Side-chain changes in a minibinder against a Megasphaera SIMPL domain-containing protein

The target is a SIMPL domain-containing protein from Megasphaera.

Target sequence: MGKFTIRGKASMNCTYDMVTLEIEFYKDGNTANTAMDAVLTQCESFLSYLDSQGVPIDQIAMEQDEVERHYDEDNEEYYYTASRKIVIRMSFDMPFINMILDHVRQQNYDIAIESSYKLSNEREIHDELIKQAVANSKHRAEAIAATVGKKIIGIKSVSMNNYSEDSIRYCDMLAPDSLRYEKPKSLDLSNQLAANSTTESESVDVEWIID

Starting binder sequence: MEFEYSFNIRIKRSDGSEKEIDVNDIAGSGNPNLNVLLFEKLLKYRAFEEYPDAEKVSVDLLGIKERKR

Backbone model:
Amino acid sequence: MGKFTIRGKASMNCTYDMVTLEIEFYKDGNTANTAMDAVLTQCESFLSYLDSQGVPIDQIAMEQDEVERHYDEDNEEYYYTASRKIVIRMSFDMPFINMILDHVRQQNYDIAIESSYKLSNEREIHDELIKQAVANSKHRAEAIAATVGKKIIGIKSVSMNNYSEDSIRYCDMLAPDSLRYEKPKSLDLSNQLAANSTTESESVDVEWIID
Amino acid sequence: MEFEYSFNIRIKRSDGSEKEIDVNDIAGSGNPNLNVLLFEKLLKYRAFEEYPDAEKVSVDLLGIKERKR
């Protein structure tokens, strides 16, 4: 009874079908209340807009609610910055995304926007790739065993090899210091989404038993 | 429908110390996202009143659950 290890691999070309928009609202104020009220007003306006356009509540996440005090040495006074992040997870729909971005521009909110691309079925894709990686290992192991007049009779062990390709896709530049933003560019999101697919992959090491 | 909201509040004071406070089971009706905004604002108001030297106040939503009362 013999044994040997064969690495199996599988990959699949996938097209992103979901987008995550991260929108950070921010405002300065002379008091904490002033800064907080200004951010609240913009966030309420934006959430009401999303509701009017039929964005389900469960696609919206509320994050990073902060108020911070700063000292301006030049004027010898305190000021406050308030910030809040709203995260929207939606399907890949360029007209709808652009409509949201156009609304943000029209309202002249003080915001920073980031986007990222997602696969809605990423888990199922990787489950299928694992199956294919094991089958690839088996096919290769059967060929080796047959060359020496033996057969695969079982598996002793399986080790998962999870590599993450460094993939950084950002459609927009965040507003710089002092909590001001540049006007978001809907073109950047469209170009990124139109240009990109991804190759998803899995790799396993399978220790086979032969006789 | 009425929900209960729970938050974690972190307050960084001017001496570098940090206070961490959990506030649980705040009741509210209506749109949960709007309620979170309003409750977080109220909690930050209180934080600056209790700690006038606060340099940073952060509020995290811990959860929302349906109220049974």

Nothing here is measured; every structure and outcome is a computed prediction.

The first variant gives the binder tyrosine in place of Asn31, isoleucine in place of Leu34 and glutamine in place of Glu40. Its predicted affinity, set against the starting design, comes out far behind. Originally, Asn31 grazes target Ile57 from a loop, while on the binder's helix Leu34 rests on target Glu44 and Leu47, and Glu40 forms a salt bridge with target Arg84. Neutral glutamine cannot keep that charge pair, but the variant has no reliable modelled placement, so this explanation is a guess. The starting design remains the current lead.

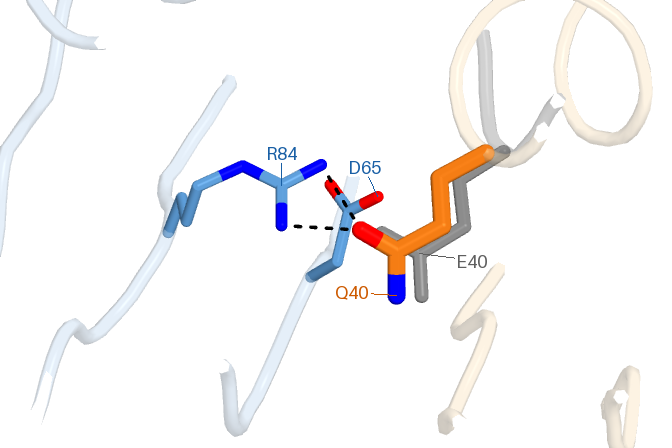
Glutamine in place of binder Glu40 near target Asp65 and Arg84, with the old side chain gray, the new one orange and target residues blue. These views use one predicted model apiece and draw its polar contacts as dashes; the text counts only contacts that most of the models share.

Next come isoleucine in place of Leu37, serine in place of Asp53 and threonine in place of Lys56. I'd call this set a heavy loser for predicted binding. Binder Leu37 nestles among target Leu40, Cys43, Glu44, Leu47 and Met62, loop residue Asp53 skims target Arg69, and strand residue Lys56 pairs with target Glu66. The new contacts are uncertain. Isoleucine's branching near the backbone may fit poorly, or the lost lysine charge may matter.

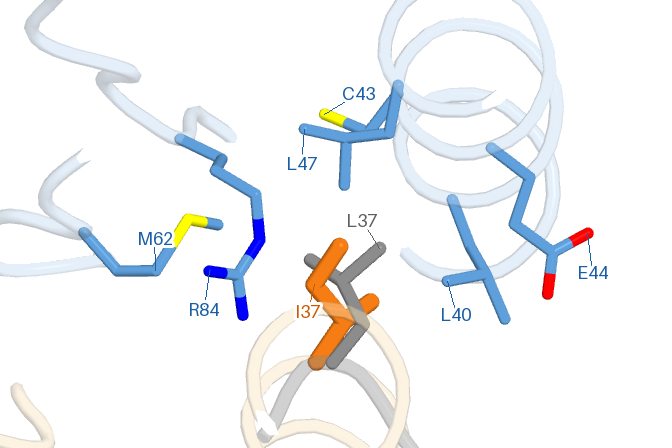
Isoleucine in place of binder Leu37, with target Leu40, Cys43, Glu44, Leu47, Met62 and Arg84.

As far as predicted binding goes, threonine in place of Ser14 with leucine in place of Lys44 is detrimental. The binder's loop gains a hydrogen bond from Thr14 to target Arg69, and Leu44 still touches target Met36, Asp65 and Val67. However, lysine's salt bridge to that aspartate disappears, which plausibly outweighs the gain.

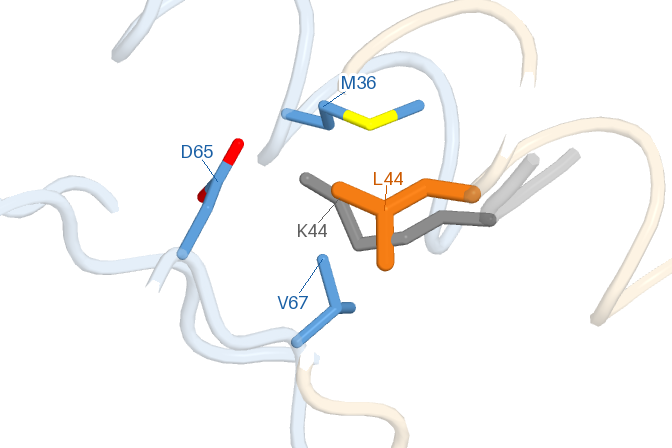
Leucine in place of binder Lys44, with target Met36, Asp65 and Val67.

When leucine in place of Pro32 and threonine in place of Ser58 are introduced into the current lead, modelled binding declines sharply. Binder Pro32 sits against target Ile57 at the start of the binder's helix, where proline is often comfortable, while Ser58 only brushes target Asp65 and Glu66. Losing proline's rigidity could matter, but there is no dependable complex to inspect.

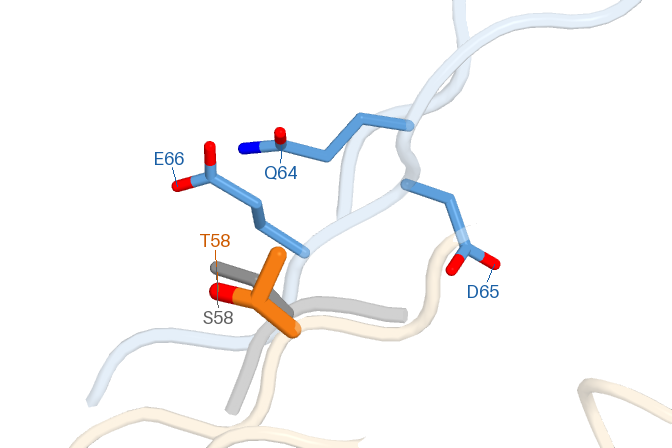
Threonine in place of binder Ser58, with target Gln64, Asp65 and Glu66.

There is reason to expect that aspartate in place of Leu37 with tryptophan in place of Glu40 makes binding weaker. Binder Trp40 spreads across target Met62 through Asp65 and onto Arg84, and binder Asp37 takes over the salt bridge to that arginine. But leucine's hydrophobic packing is gone, the new negative charge lies near target Glu44, and binder Asn33 and Leu34 both lose target Leu47. The added contacts apparently cannot make up for this.

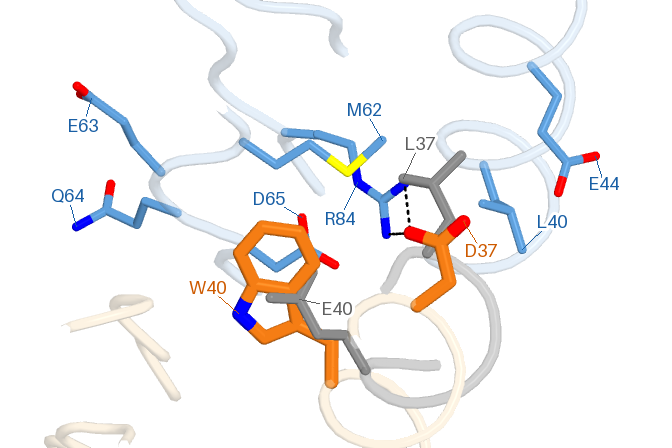
Aspartate in place of binder Leu37 and tryptophan in place of Glu40, with target residues including Glu44, Met62, Asp65 and Arg84.

Predicted binding after threonine in place of Ser17, glutamate in place of Lys56 and threonine in place of Ser58: greatly reduced. Binder Ser17 has no consistent target contact and Ser58 very little, whereas Lys56 lies by target Glu66 and Glu68. Putting another acid there suggests repulsion, though the variant cannot be placed with confidence.

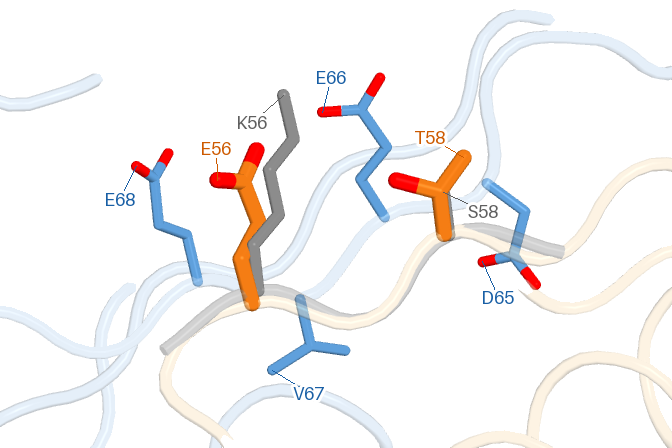
Glutamate in place of binder Lys56 and threonine in place of Ser58, overlaid on the earlier design's pose beside target Asp65 through Glu68.

Now take serine in place of Asn33, arginine in place of Leu34 and leucine in place of Phe48. This variant's computed affinity falls far behind the current lead's. Binder Asn33 and Leu34 both cover target Leu47, and Phe48, farther along the helix, meets target Ala32 and Val67. Smaller or charged replacements may cover these nonpolar surfaces poorly, but their contacts are unresolved.

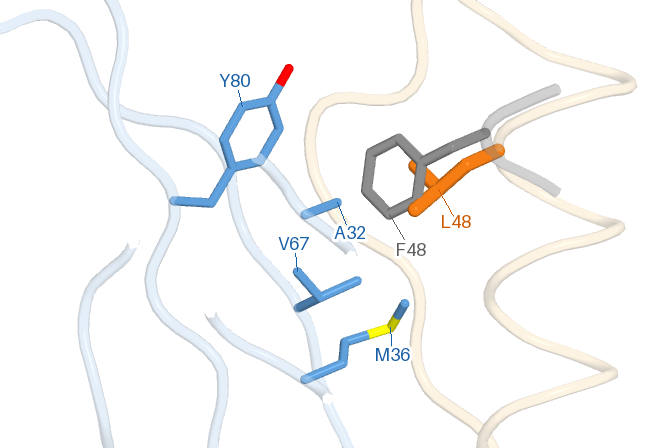
Leucine in place of binder Phe48, with target Ala32, Met36, Val67 and Tyr80.

I'd call isoleucine in place of Glu40, aspartate in place of Lys44 and arginine in place of Tyr45 a losing combination for predicted binding. Binder Arg45 replaces tyrosine's hydrogen bond to target Asp37 with a salt bridge. Meanwhile, binder Ile40 touches target Arg84 without pairing with its charge, and binder Asp44 loses target Val67 and faces the like charge of target Asp65. The electrostatic trade looks unfavorable overall.

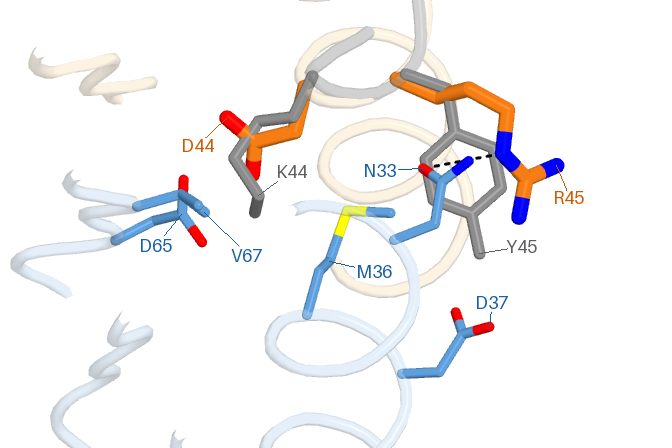
Aspartate in place of binder Lys44 and arginine in place of Tyr45, with target Asn33, Met36, Asp37, Asp65 and Val67.

As far as predicted binding goes, combining tyrosine in place of Asn31, isoleucine in place of Leu34 and tyrosine in place of Leu38 is strongly beneficial. Binder Leu38 makes no lasting contact, but Tyr38 reaches target Leu40 and Glu44 and hydrogen-bonds to the glutamate. Binder Ile34 keeps leucine's partners, Tyr31 grazes target Asp51, and Tyr45 loses its hydrogen bond to target Asp37. Tyr38, with a ring for packing and a polar tip, is a tempting explanation. Still, the first variant shares the other two changes while also altering Glu40, so it does not isolate Tyr38. All three changes carry forward into the current lead.

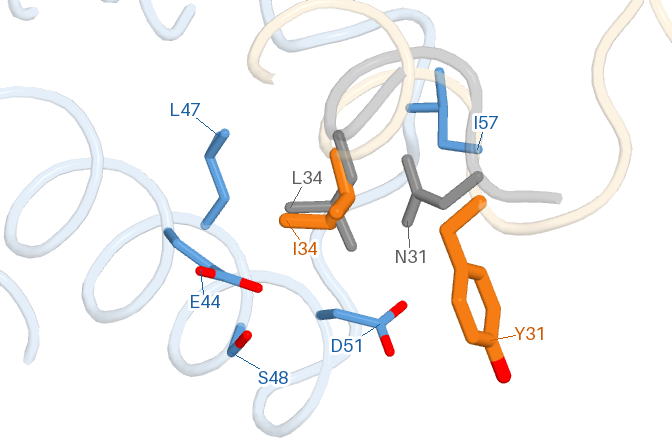
Isoleucine in place of binder Leu34 and tyrosine in place of Asn31, with target Glu44, Leu47, Ser48, Asp51 and Ile57.

When leucine in place of Asn33 and asparagine in place of Arg69 are introduced into this lead, modelled binding improves. Binder Leu33 keeps asparagine's contacts with target Leu47 and Met62 and adds target Ile57 and Ile60, although binder Ile34 slips off target Leu47. A nonpolar side chain probably suits this greasy patch better, and binder position 69 has no stable contact either way. This variant becomes the current lead.

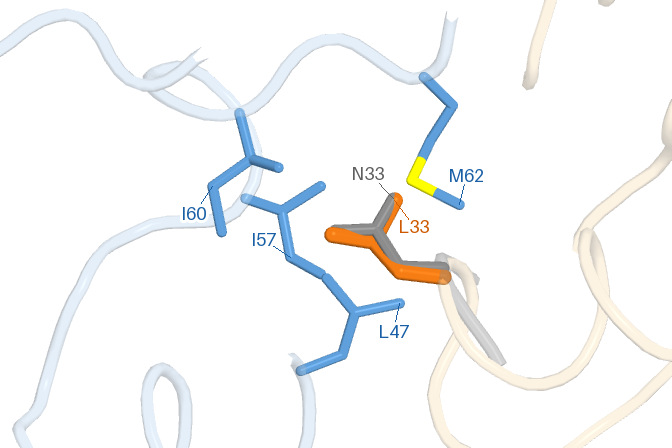
Leucine in place of binder Asn33, with target Leu47, Ile57, Ile60 and Met62.

There is reason to expect that valine in place of Ile34, isoleucine in place of Phe48 and asparagine in place of Glu55 leave binding about the same. Binder Val34 still meets target Glu44. Ile48 gives up most of phenylalanine's packing against target Ala32, Val67 and Tyr80, while binder Asn55 keeps the backbone hydrogen bond to target Arg69 and adds another bond to it. Gains and losses may cancel, and the current lead stays.

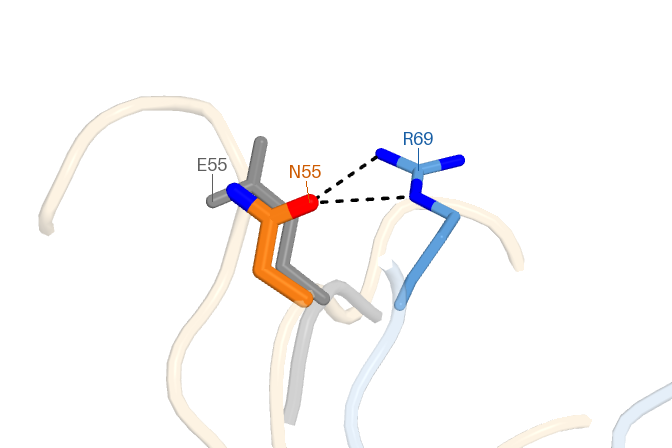
Asparagine in place of binder Glu55, with target Arg69.

Predicted binding after proline in place of Tyr31, serine in place of Leu33 and isoleucine in place of Val57: much reduced. In the current lead, Tyr31 lies against target Asp51 and Ile57. Proline loses both, and little Ser33 hardly reaches the patch leucine covers. Binder Ile57 retains the backbone hydrogen bond to target Val67, so lost packing seems the likelier cause.

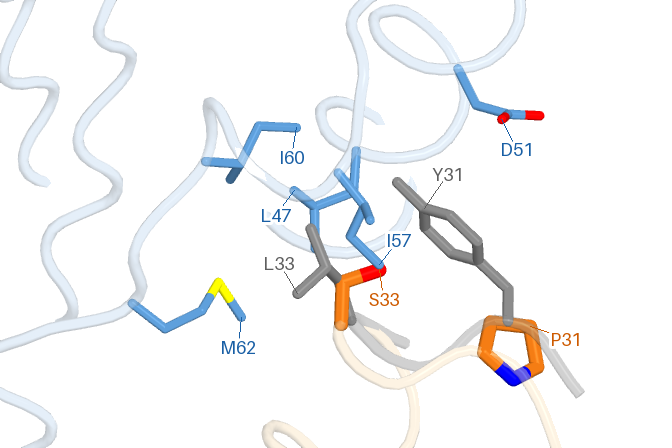
Serine in place of binder Leu33 and proline in place of Tyr31, with target Leu47, Asp51, Ile57, Ile60 and Met62.

With histidine in place of Tyr31 and valine in place of Lys56, computed affinity comes out far behind the current lead. Histidine offers a smaller ring to target Asp51 and Ile57, and valine cannot reproduce lysine's salt bridge to target Glu66. Either could contribute, but no trustworthy bound arrangement emerges.

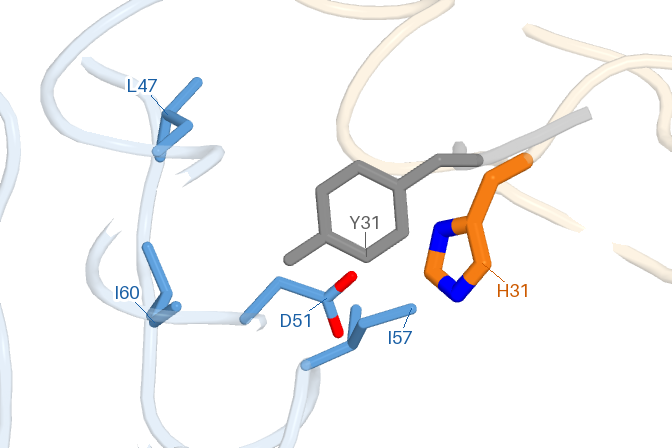
Histidine in place of binder Tyr31, overlaid on the earlier design's pose beside target Leu47, Asp51, Ile57 and Ile60.

I'd call alanine in place of Ser14 with isoleucine in place of Leu33 a big loser for predicted binding. The contacts do not explain it: binder position 14 still skims target Arg69, and Ile33 touches the same residues as leucine. Side-chain shape or isoleucine's lower helix preference might matter, though neither change is tested alone.

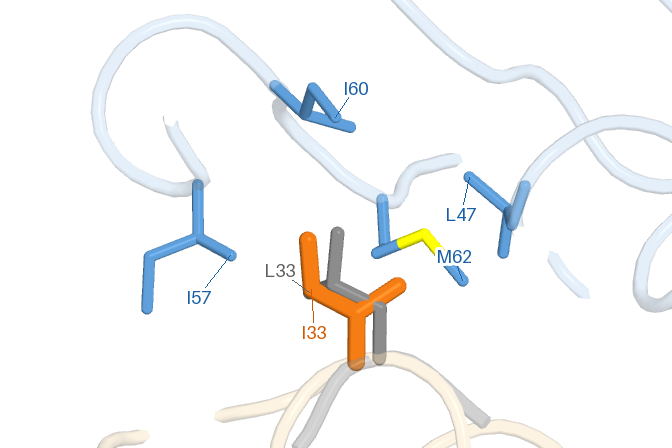
Isoleucine in place of binder Leu33, with target Leu47, Ile57, Ile60 and Met62.

As far as modelled binding goes, aspartate in place of Glu40 with glutamate in place of Leu61 is detrimental. Binder Asp40 keeps the salt bridge to target Arg84 and stays near target Asp65, while binder position 61 remains out of regular contact. The contacts offer no clear cause; perhaps the shorter acid pairs less well, or Glu61 unsettles the binder's strand.

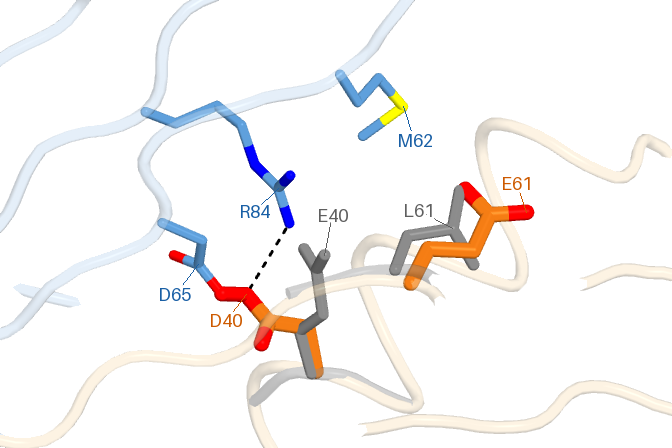
Aspartate in place of binder Glu40 and glutamate in place of Leu61, with target Met62, Asp65 and Arg84.

The best design overall carries Tyr31, Leu33, Ile34, Tyr38 and Asn69. It has a confidently modelled interface and is predicted to bind far better than the start.

Final binder sequence: MEFEYSFNIRIKRSDGSEKEIDVNDIAGSGYPLINVLYFEKLLKYRAFEEYPDAEKVSVDLLGIKERKN

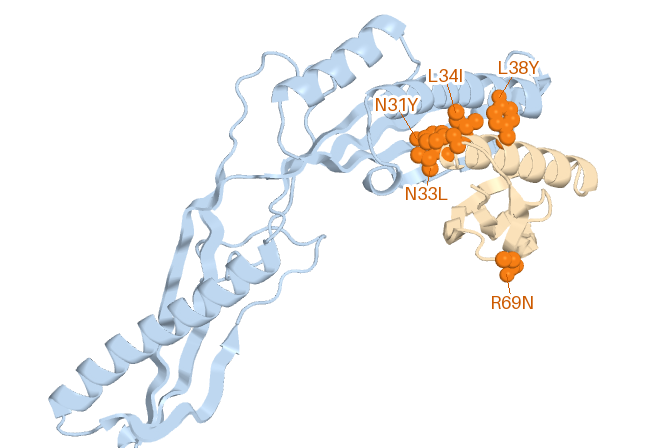
The whole final complex, with the target pale blue, the binder pale orange and side chains that differ from the start as orange spheres.

The predictions favor a binder helix with leucines at 33 and 37 covering the hydrophobic patch around target Leu47 and Met62, flanked by binder Tyr31, Pro32, an aliphatic residue at 34 and Tyr38. They also favor complementary charges: binder Glu40 with target Arg84, and binder Lys41, Lys44 and Lys56 with target Asp37, Asp65 and Glu66, respectively. Binder positions 55, 57 and 59 pair through their backbones with the target's strand, while binder Phe48 appears replaceable in at least one combination. Since every change comes with others, the cautions are inferences: avoid small, charged or beta-branched residues at binder positions 33 and 37, avoid shrinking Tyr31, and avoid removing or reversing the paired charges.